The target is holo-[acyl-carrier-protein] synthase from the Terrabacteria group, the enzyme that attaches a phosphopantetheine arm to acyl carrier protein. The site is a mostly helical surface where a hydrophobic patch is bordered by positively charged side chains.

Target sequence: MEMLLGTDIIEVDRIKRAIENGGRKFSEKVFTLNEIEYCESRKAGKYQSYAARFAAKEAVSKAFGTGIGKNAAFSEIEILKDSLGKPYVRLSGKAKEFYDSLGTAGISVSLSHCRAYAVAYAVISLGDSFKNKI

Starting minibinder, 94 residues: GDRDRDRDRDRDRDRDRDYSRDEVEEVIRKLEKVVIREFPPADGGPKRLSDLLADEEYFIKVFLHLDKIEDHIKEIAREEGMSPNSVQDILFDL

Co-folded model of the target and the binder:
Amino acid sequence: MEMLLGTDIIEVDRIKRAIENGGRKFSEKVFTLNEIEYCESRKAGKYQSYAARFAAKEAVSKAFGTGIGKNAAFSEIEILKDSLGKPYVRLSGKAKEFYDSLGTAGISVSLSHCRAYAVAYAVISLGDSFKNKI
Amino acid sequence: GDRDRDRDRDRDRDRDRDYSRDEVEEVIRKLEKVVIREFPPADGGPKRLSDLLADEEYFIKVFLHLDKIEDHIKEIAREEGMSPNSVQDILFDL
């Protein structure tokens, strides 16, 4: 079975302080405009939403491992929601180039948070032939 | 225009006009020592703080864990006659 896995957990307060102290210099380096607009629209859950997306980007990056190299930016790993509210990943730049090179791959994320923490998991499935053999 | 006259080189665009270039450079020097101590760079990599912070992974690590250097930032601020926010702004502007 060819699956790449990544996980991350982050304190919401660390993300909150980084955004409050770093302003746009921090937030625009890490998050896309779409992500910022979504998170800023959340009232009580604003920083939990930022923290969950950060954890998801970390989880995806860890799942890529050595495959995407150091130069893929966190803004190239975009965490969005579909019409049912389910999180999904959209890739751009070098992250997308690497992902496309895997051929028939799928990528999924799952996010959760409480008041103090956010956690994310990322799974990259490689190859449809492996999936068919099980 | 011109003149450039009796103009200070550091007056025209500074958002923190309370501080000379020498004062900012001293803050940067102090910040470099503190940040490198708390967040040791990989061997063989850049030695200057501005080069280190250009690396996304290092940048994110430092700014997510500012609590590790908050007391040092306050001390630098006190020594240099700045607010802690001004010292943090200098760090972020690198």
């Amino acid at each position: 079975m060819e699956m790449l896995l990544g996980t991350d957990i982050i304190e919401v307060d660390r993300i909150k302080r980084a955004i409050e102290n770093g302003g746009r210099k921090f937030s625009e380096k890490v998050f896309t405009l779409n992500e910022i607009e979504y998170c800023e629209s959340r009232k009580a859950g604003k920083y939990q939403s930022y923290a969950a997306r950060f954890a998801a980007k970390e989880a995806v990056s860890k799942a890529f491992g050595t495959g995407i190299g150091k130069n893929a930016a966190f803004s190239e790993i975009e965490i969005l929601k579909d019409s049912l509210g389910k999180p999904y990943v959209r890739l751009s730049g070098k992250a997308k180039e690497f992902y496309d090179s895997l051929g028939t791959a799928g990528i999924s994320v799952s996010l959760s948070h409480c008041r103090a923490y956010a956690v994310a998991y990322a799974v990259i499935s490689l190859g449809d032939s492996f999936k068919n053999k099980i | 225009g011109d003149r450039d006259r009796d103009r200070d080189r550091d007056r025209d665009r500074d958002r923190d006009r309370d501080y000379s270039r020498d004062e900012v450079e001293e803050v940067i020097r102090k910040l470099e020592k503190v940040v490198i101590r708390e967040f040791p760079p990989a061997d063989g990599g850049p030695k200057r703080l501005s080069d280190l912070l250009a690396d996304e992974e290092y940048f994110i690590k430092v700014f997510l864990h500012l609590d590790k250097i908050e007391d040092h930032i306050k001390e630098i601020a006190r020594e240099e006659g700045m607010s802690p926010n001004s010292v943090q702004d200098i760090l972020f502007d690198l």

Everything said here about structures and binding comes from computational prediction, not measurement.

At the start, binder helix 4 lays Phe59, Ile60, Phe63 and Leu64 against target Phe26, Lys29, Val30, Phe54 and Phe74. Binder Glu56, His65 and Asp67 add polar contacts on either side, while Phe92 and Asp93 of helix 5 meet the region around target Lys25. Each trial mutates the best design so far, called the reference, and is compared with it.

## Trial 1: Helices 4 and 5

E56R+D67G+F92Y+D93E makes the design far less likely to bind, by the model, and no reliable complex emerges. In the reference, binder Glu56 hydrogen-bonds to the backbone of target Phe74, while Asp67 and Asp93 form salt bridges to target Arg14 and Lys25. Removing two acids near a basic surface may be costly, and glycine may weaken the helix, but the four effects cannot be separated.

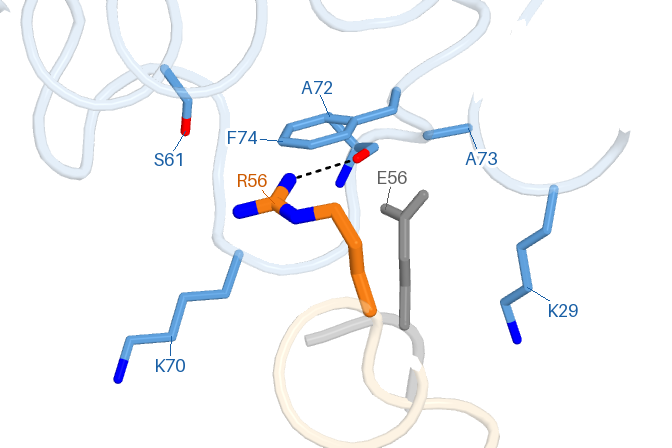
E56R near target Lys29, Ala73 and Phe74, with the old side chain gray, the new one orange and target residues blue. These views use one predicted model apiece and draw its polar contacts as dashes; the description keeps to bonds found in a majority of the models.

## Trial 2: Positions 81 and 88

With G81N+Q88I, the model finds binding more likely. Binder Gln88 only grazes target Asn21, whereas Ile88 rests against it. Loop position 81 has no lasting target contact before or after, so the isoleucine is the plausible contributor, though it is not tested alone. Both mutations enter the reference.

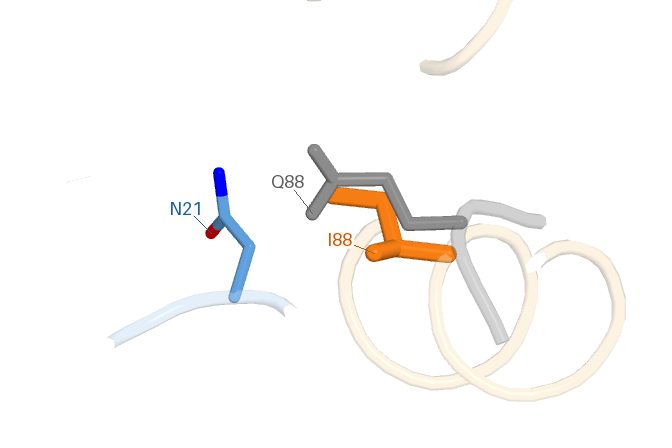
Q88I beside target Asn21.

## Trial 3: Position 65

The H65S variant is less likely to bind, by the model, and is dropped. Binder Ser65 hydrogen-bonds to target Arg14, which histidine only brushes in this reference. However, binder Asp67 moves its salt bridge from target Arg14 to Arg17. The new hydrogen bond may not compensate for that rearrangement.

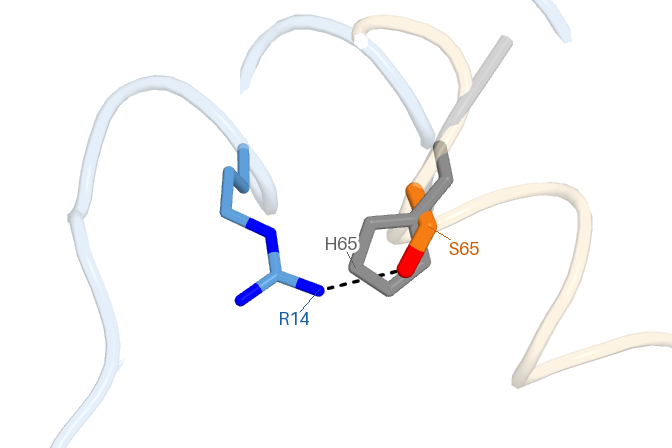
H65S beside target Arg14.

## Trial 4: Positions 64 and 67

L64P+D67M sharply lowers the predicted likelihood of binding, leaving the binder's placement uncertain. In the reference, which stays, binder Leu64 touches target Arg14, Ile15 and Phe54, and its backbone hydrogen-bonds to Arg14. Proline probably distorts this part of the helix, and neutral methionine cannot replace the salt bridge from Asp67.

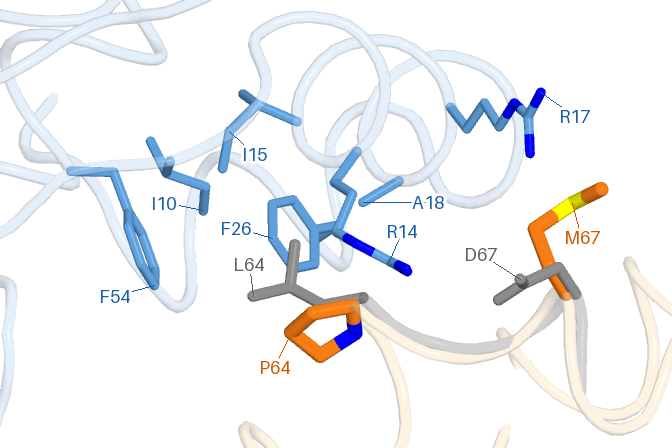
L64P+D67M laid onto the reference pose, near target Arg14, Ile15 and Phe54.

## Trial 5: Positions 64 and 65

L64Y+H65I is far less likely to bind, according to the model, and is discarded. There is no dependable structure from which to read new contacts. Tyrosine may be too bulky or polar for the space binder Leu64 fills beside target Phe54, although isoleucine at the lightly engaged position 65 could also contribute.

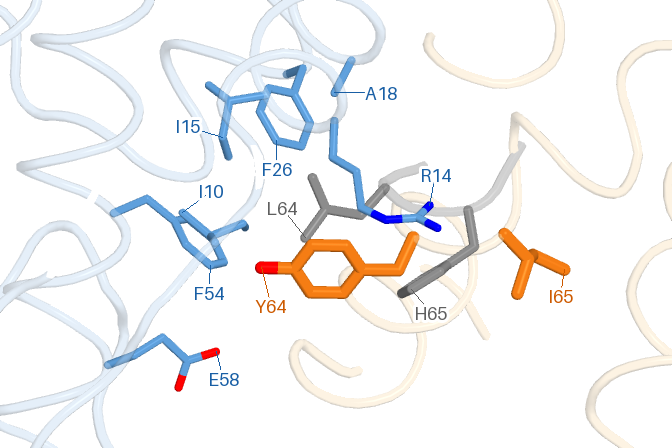
L64Y+H65I superimposed on the reference pose, near target Arg14, Phe26 and Phe54.

## Trial 6: Position 53

After L53Q, predicted binding is less likely, so leucine stays. Binder Leu53, in helix 3, makes only glancing contact with target Lys29, and glutamine makes no steady contact. Elsewhere, binder Phe59 loses target Phe26 and binder Phe92 loses target Asn21. This suggests that the leucine helps position the residues that form the interface.

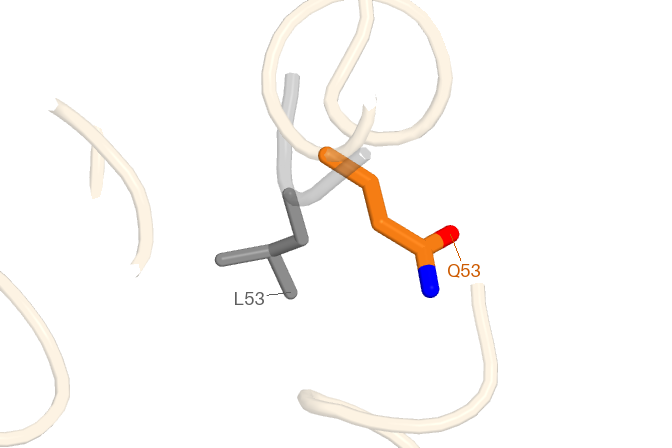
L53Q, with no target residue close enough to be drawn.

## Trial 7: Positions 56 and 67

E56S+D67L leaves the design far less likely to bind in the model, which cannot place it with confidence. Serine may be too short to reach the backbone of target Phe74 as binder Glu56 does, and leucine offers no charge to pair with target Arg14. Either change could be responsible, and neither is kept.

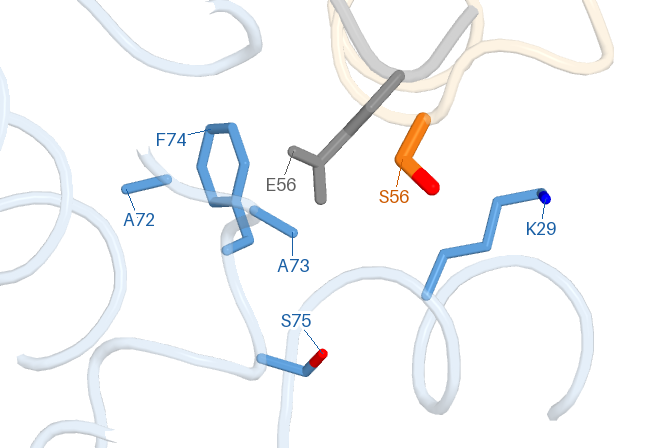
E56S near target Lys29, Ala73 and Phe74.

## Trial 8: Three acids and a leucine

For E56A+L64I+D67S+D93N, the computed chance of binding falls steeply, and no trustworthy complex is found. The binder gives up the carboxylates that meet target Phe74, Arg14 and Lys25. Isoleucine keeps position 64 hydrophobic but branches closer to the backbone, which may alter the fit. The causes remain entangled, and the reference is unchanged.

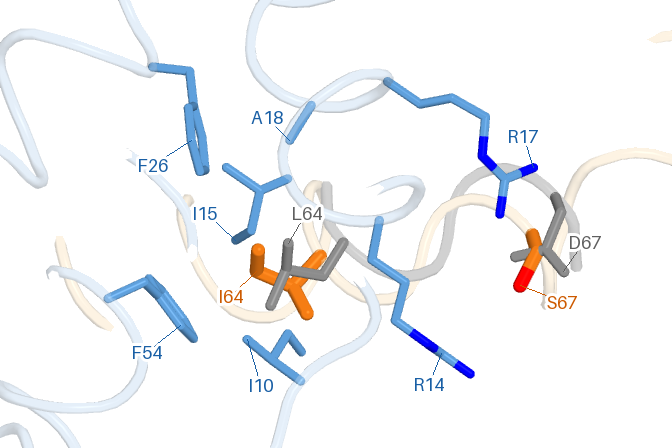
L64I+D67S near target Arg14, Arg17 and Phe54.

## Trial 9: Positions 65 and 92

H65L+F92L makes the design far more likely to bind, by the model. Binder Leu65 lies against target Arg14. Binder Leu92 keeps phenylalanine's contacts with target Gly22 and Lys25, gives up Asn21 and Phe26, and adds a backbone hydrogen bond to Lys25.

The changes spread: binder Phe59 gains target Lys25, and binder Phe63 gains target Asn21 and Gly22. Meanwhile, binder Glu56 leaves target Ala73 and Phe74, and binder Ile60 leaves target Phe54. Removing the ring at 92 may let helix 4 settle differently, but neither mutation can take sole credit. Both are carried forward.

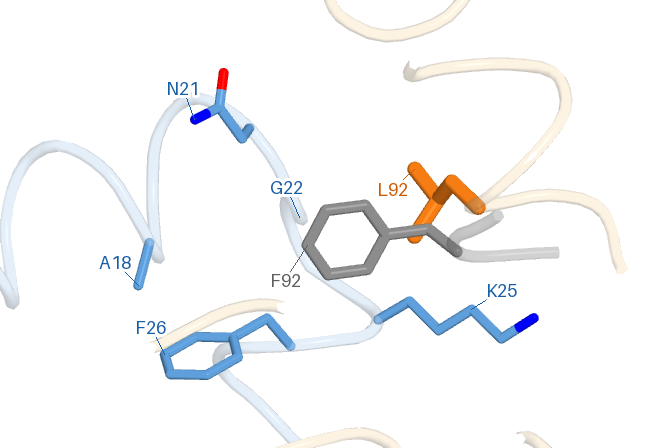
F92L near target Asn21, Gly22, Lys25 and Phe26.

## Trial 10: Position 59

With F59Y, binding becomes far less likely in the model. Binder Tyr59 still touches target Phe26 and Lys29 but loses Lys25. Binder Phe63 also loses target Asn21 and Gly22, and the Leu64 backbone loses its bond to target Arg14. New contacts from binder Ile60 to target Phe54 and from Leu64 to target Ile15 apparently do not compensate. A single hydroxyl seems to shift the whole helix, and phenylalanine is retained.

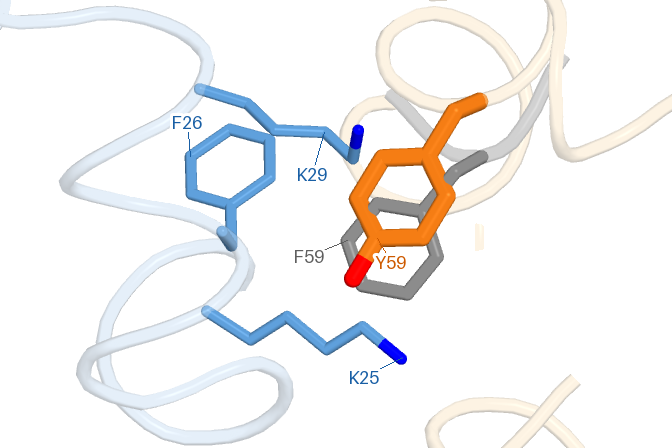
F59Y beside target Lys25, Phe26 and Lys29.

## Trial 11: Positions 4 and 64

The model rates D4Q+L64T far less likely to bind and gives it no reliable placement, so the reference stands. Binder Asp4 has no steady target contact, whereas Leu64 meets target Arg14 and Phe54. Suspicion therefore falls on the smaller, more polar threonine, although D4Q cannot be excluded.

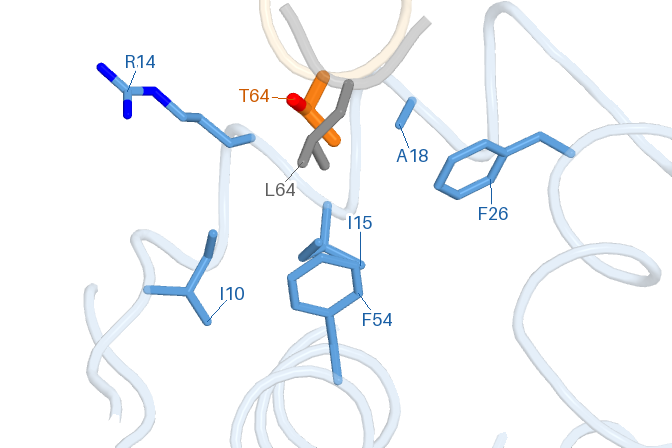
L64T near target Arg14, Ile15, Phe26 and Phe54.

## Trial 12: Position 92

L92R raises the predicted likelihood of binding and joins the reference. Binder Arg92 keeps the contact with target Gly22 and the backbone hydrogen bond to Lys25, though it no longer lies against that lysine. It adds a hydrogen bond to the backbone of target Asn21. A long, flexible donor plausibly suits the end of this target helix, where backbone carbonyls tend to be exposed.

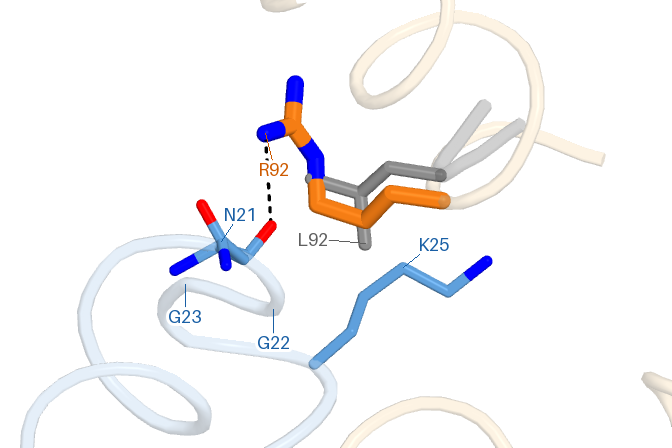
L92R near target Asn21, Gly22, Gly23 and Lys25.

## Trial 13: Positions 56 and 65

E56D+L65H is about as likely to bind as the reference, by the model, and is not adopted. Binder Asp56 keeps glutamate's contact with target Lys29 and adds a salt bridge to it. Binder His65 touches and hydrogen-bonds to target Arg14, which Leu65 now only skims. These extra polar contacts bring no clear gain, perhaps because they compete with water.

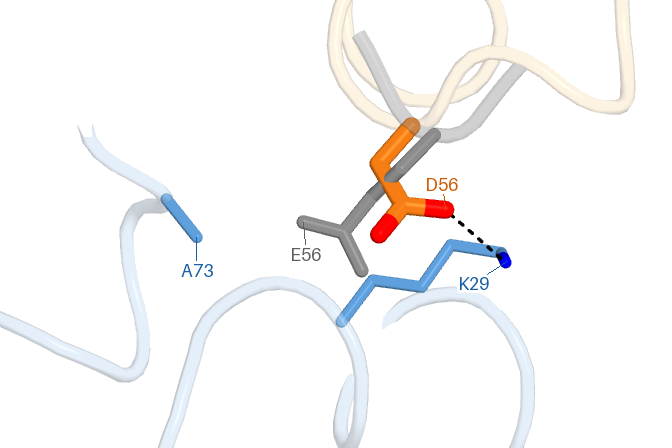
E56D near target Lys29 and Ala73.

## Trial 14: Position 45

G45A leaves the modelled likelihood of binding essentially unchanged. Neither glycine nor alanine in this binder loop has a persistent target contact, and the added methyl group appears to be tolerated. The reference keeps glycine.

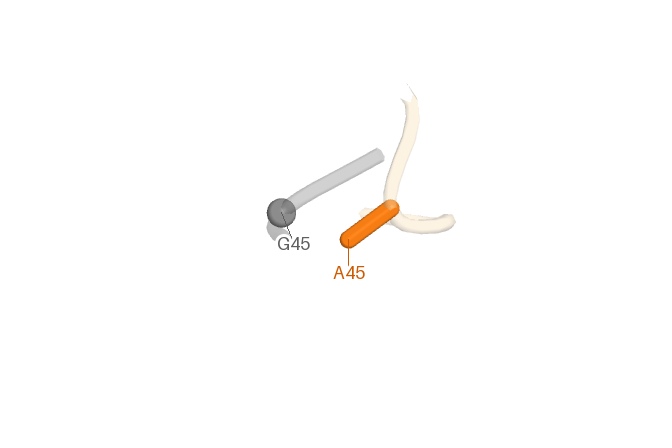
G45A, with no target residue near enough to be shown.

## Trial 15: A loop and helix 4

Y19F+E56D+L65H+K68L is more likely to bind, by the model, and all four mutations are kept. Binder Asp56 again forms a salt bridge with target Lys29, while His65, like the leucine before it, only brushes target Arg14. Since E56D+L65H was neutral in trial 13, the gain seems to need Y19F, K68L or both. Neither position steadily touches the target before or after, so the contacts do not explain it.

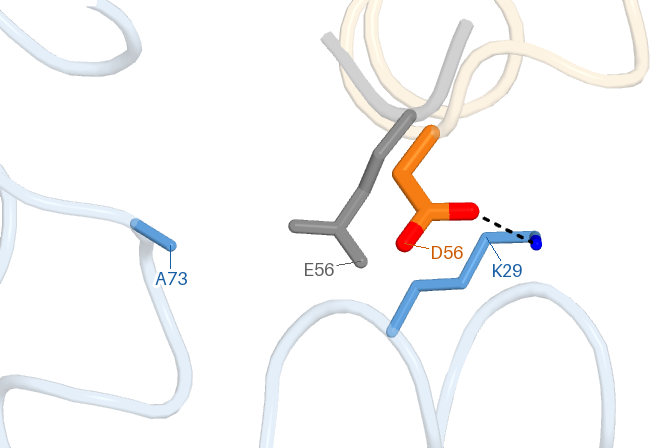
E56D with target Lys29 and Ala73 alongside.

## Trial 16: Position 60

I60R makes predicted binding less likely and is rejected. Binder Arg60 keeps isoleucine's contacts with target Phe26, Val30 and Phe74 and exchanges Lys29 for Phe54. Binder Arg92 also loses its hydrogen bond to target Asn21. Arginine can occupy the hydrophobic patch, but placing a charge there probably carries a cost.

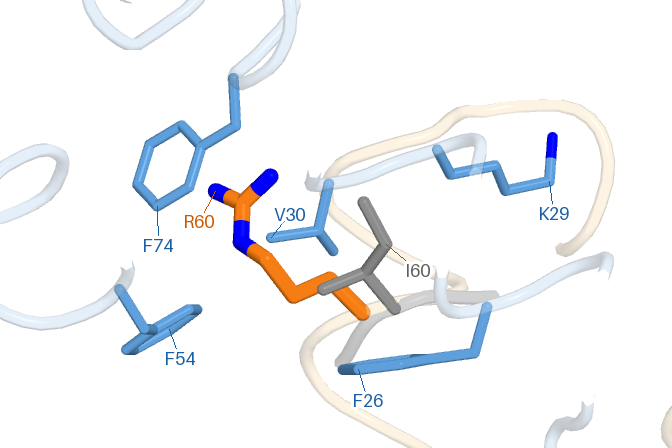
I60R among target Phe26, Lys29, Val30, Phe54 and Phe74.

## The resulting design

The best design comes from trial 15 and carries Y19F+E56D+K68L+G81N+Q88I+F92R, with position 65 back at histidine. By the model, it is far more likely to bind than the start, and its interface is predicted with confidence.

Final sequence: GDRDRDRDRDRDRDRDRDFSRDEVEEVIRKLEKVVIREFPPADGGPKRLSDLLADDEYFIKVFLHLDLIEDHIKEIAREENMSPNSVIDILRDL

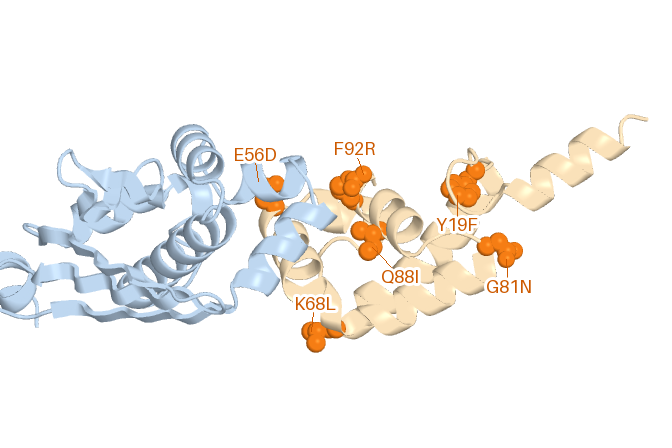
The final complex, with the target pale blue, the binder pale orange and side chains that differ from the start as orange spheres.

The predictions favor a hydrophobic face on binder helix 4. Phe59 lies against target Lys25, Phe26 and Lys29, and Ile60 reaches target Val30 and Phe74. Phe63 covers target Asn21, Gly22 and Phe26, while Leu64 meets target Phe26 and Phe54 and bonds through its backbone to Arg14.

Around this core, the favored design pairs acids at binder positions 56 and 67 with target Lys29 and Arg14, and either glutamate or aspartate appears acceptable at 56. Nonpolar binder Leu66 and Ile88 rest against target Asn21, and at binder position 92 arginine, which can bond to the target backbone, is preferred to leucine.

The predictions disfavor tyrosine at binder position 59, arginine at 60, serine at 65 and glutamine at 53. Every variant that replaces Leu64 or Asp67, or removes the acid at 56, is predicted to be far less likely to bind. Those changes always come with others, so preserving the leucine and both acids is a precaution, not an individually demonstrated requirement.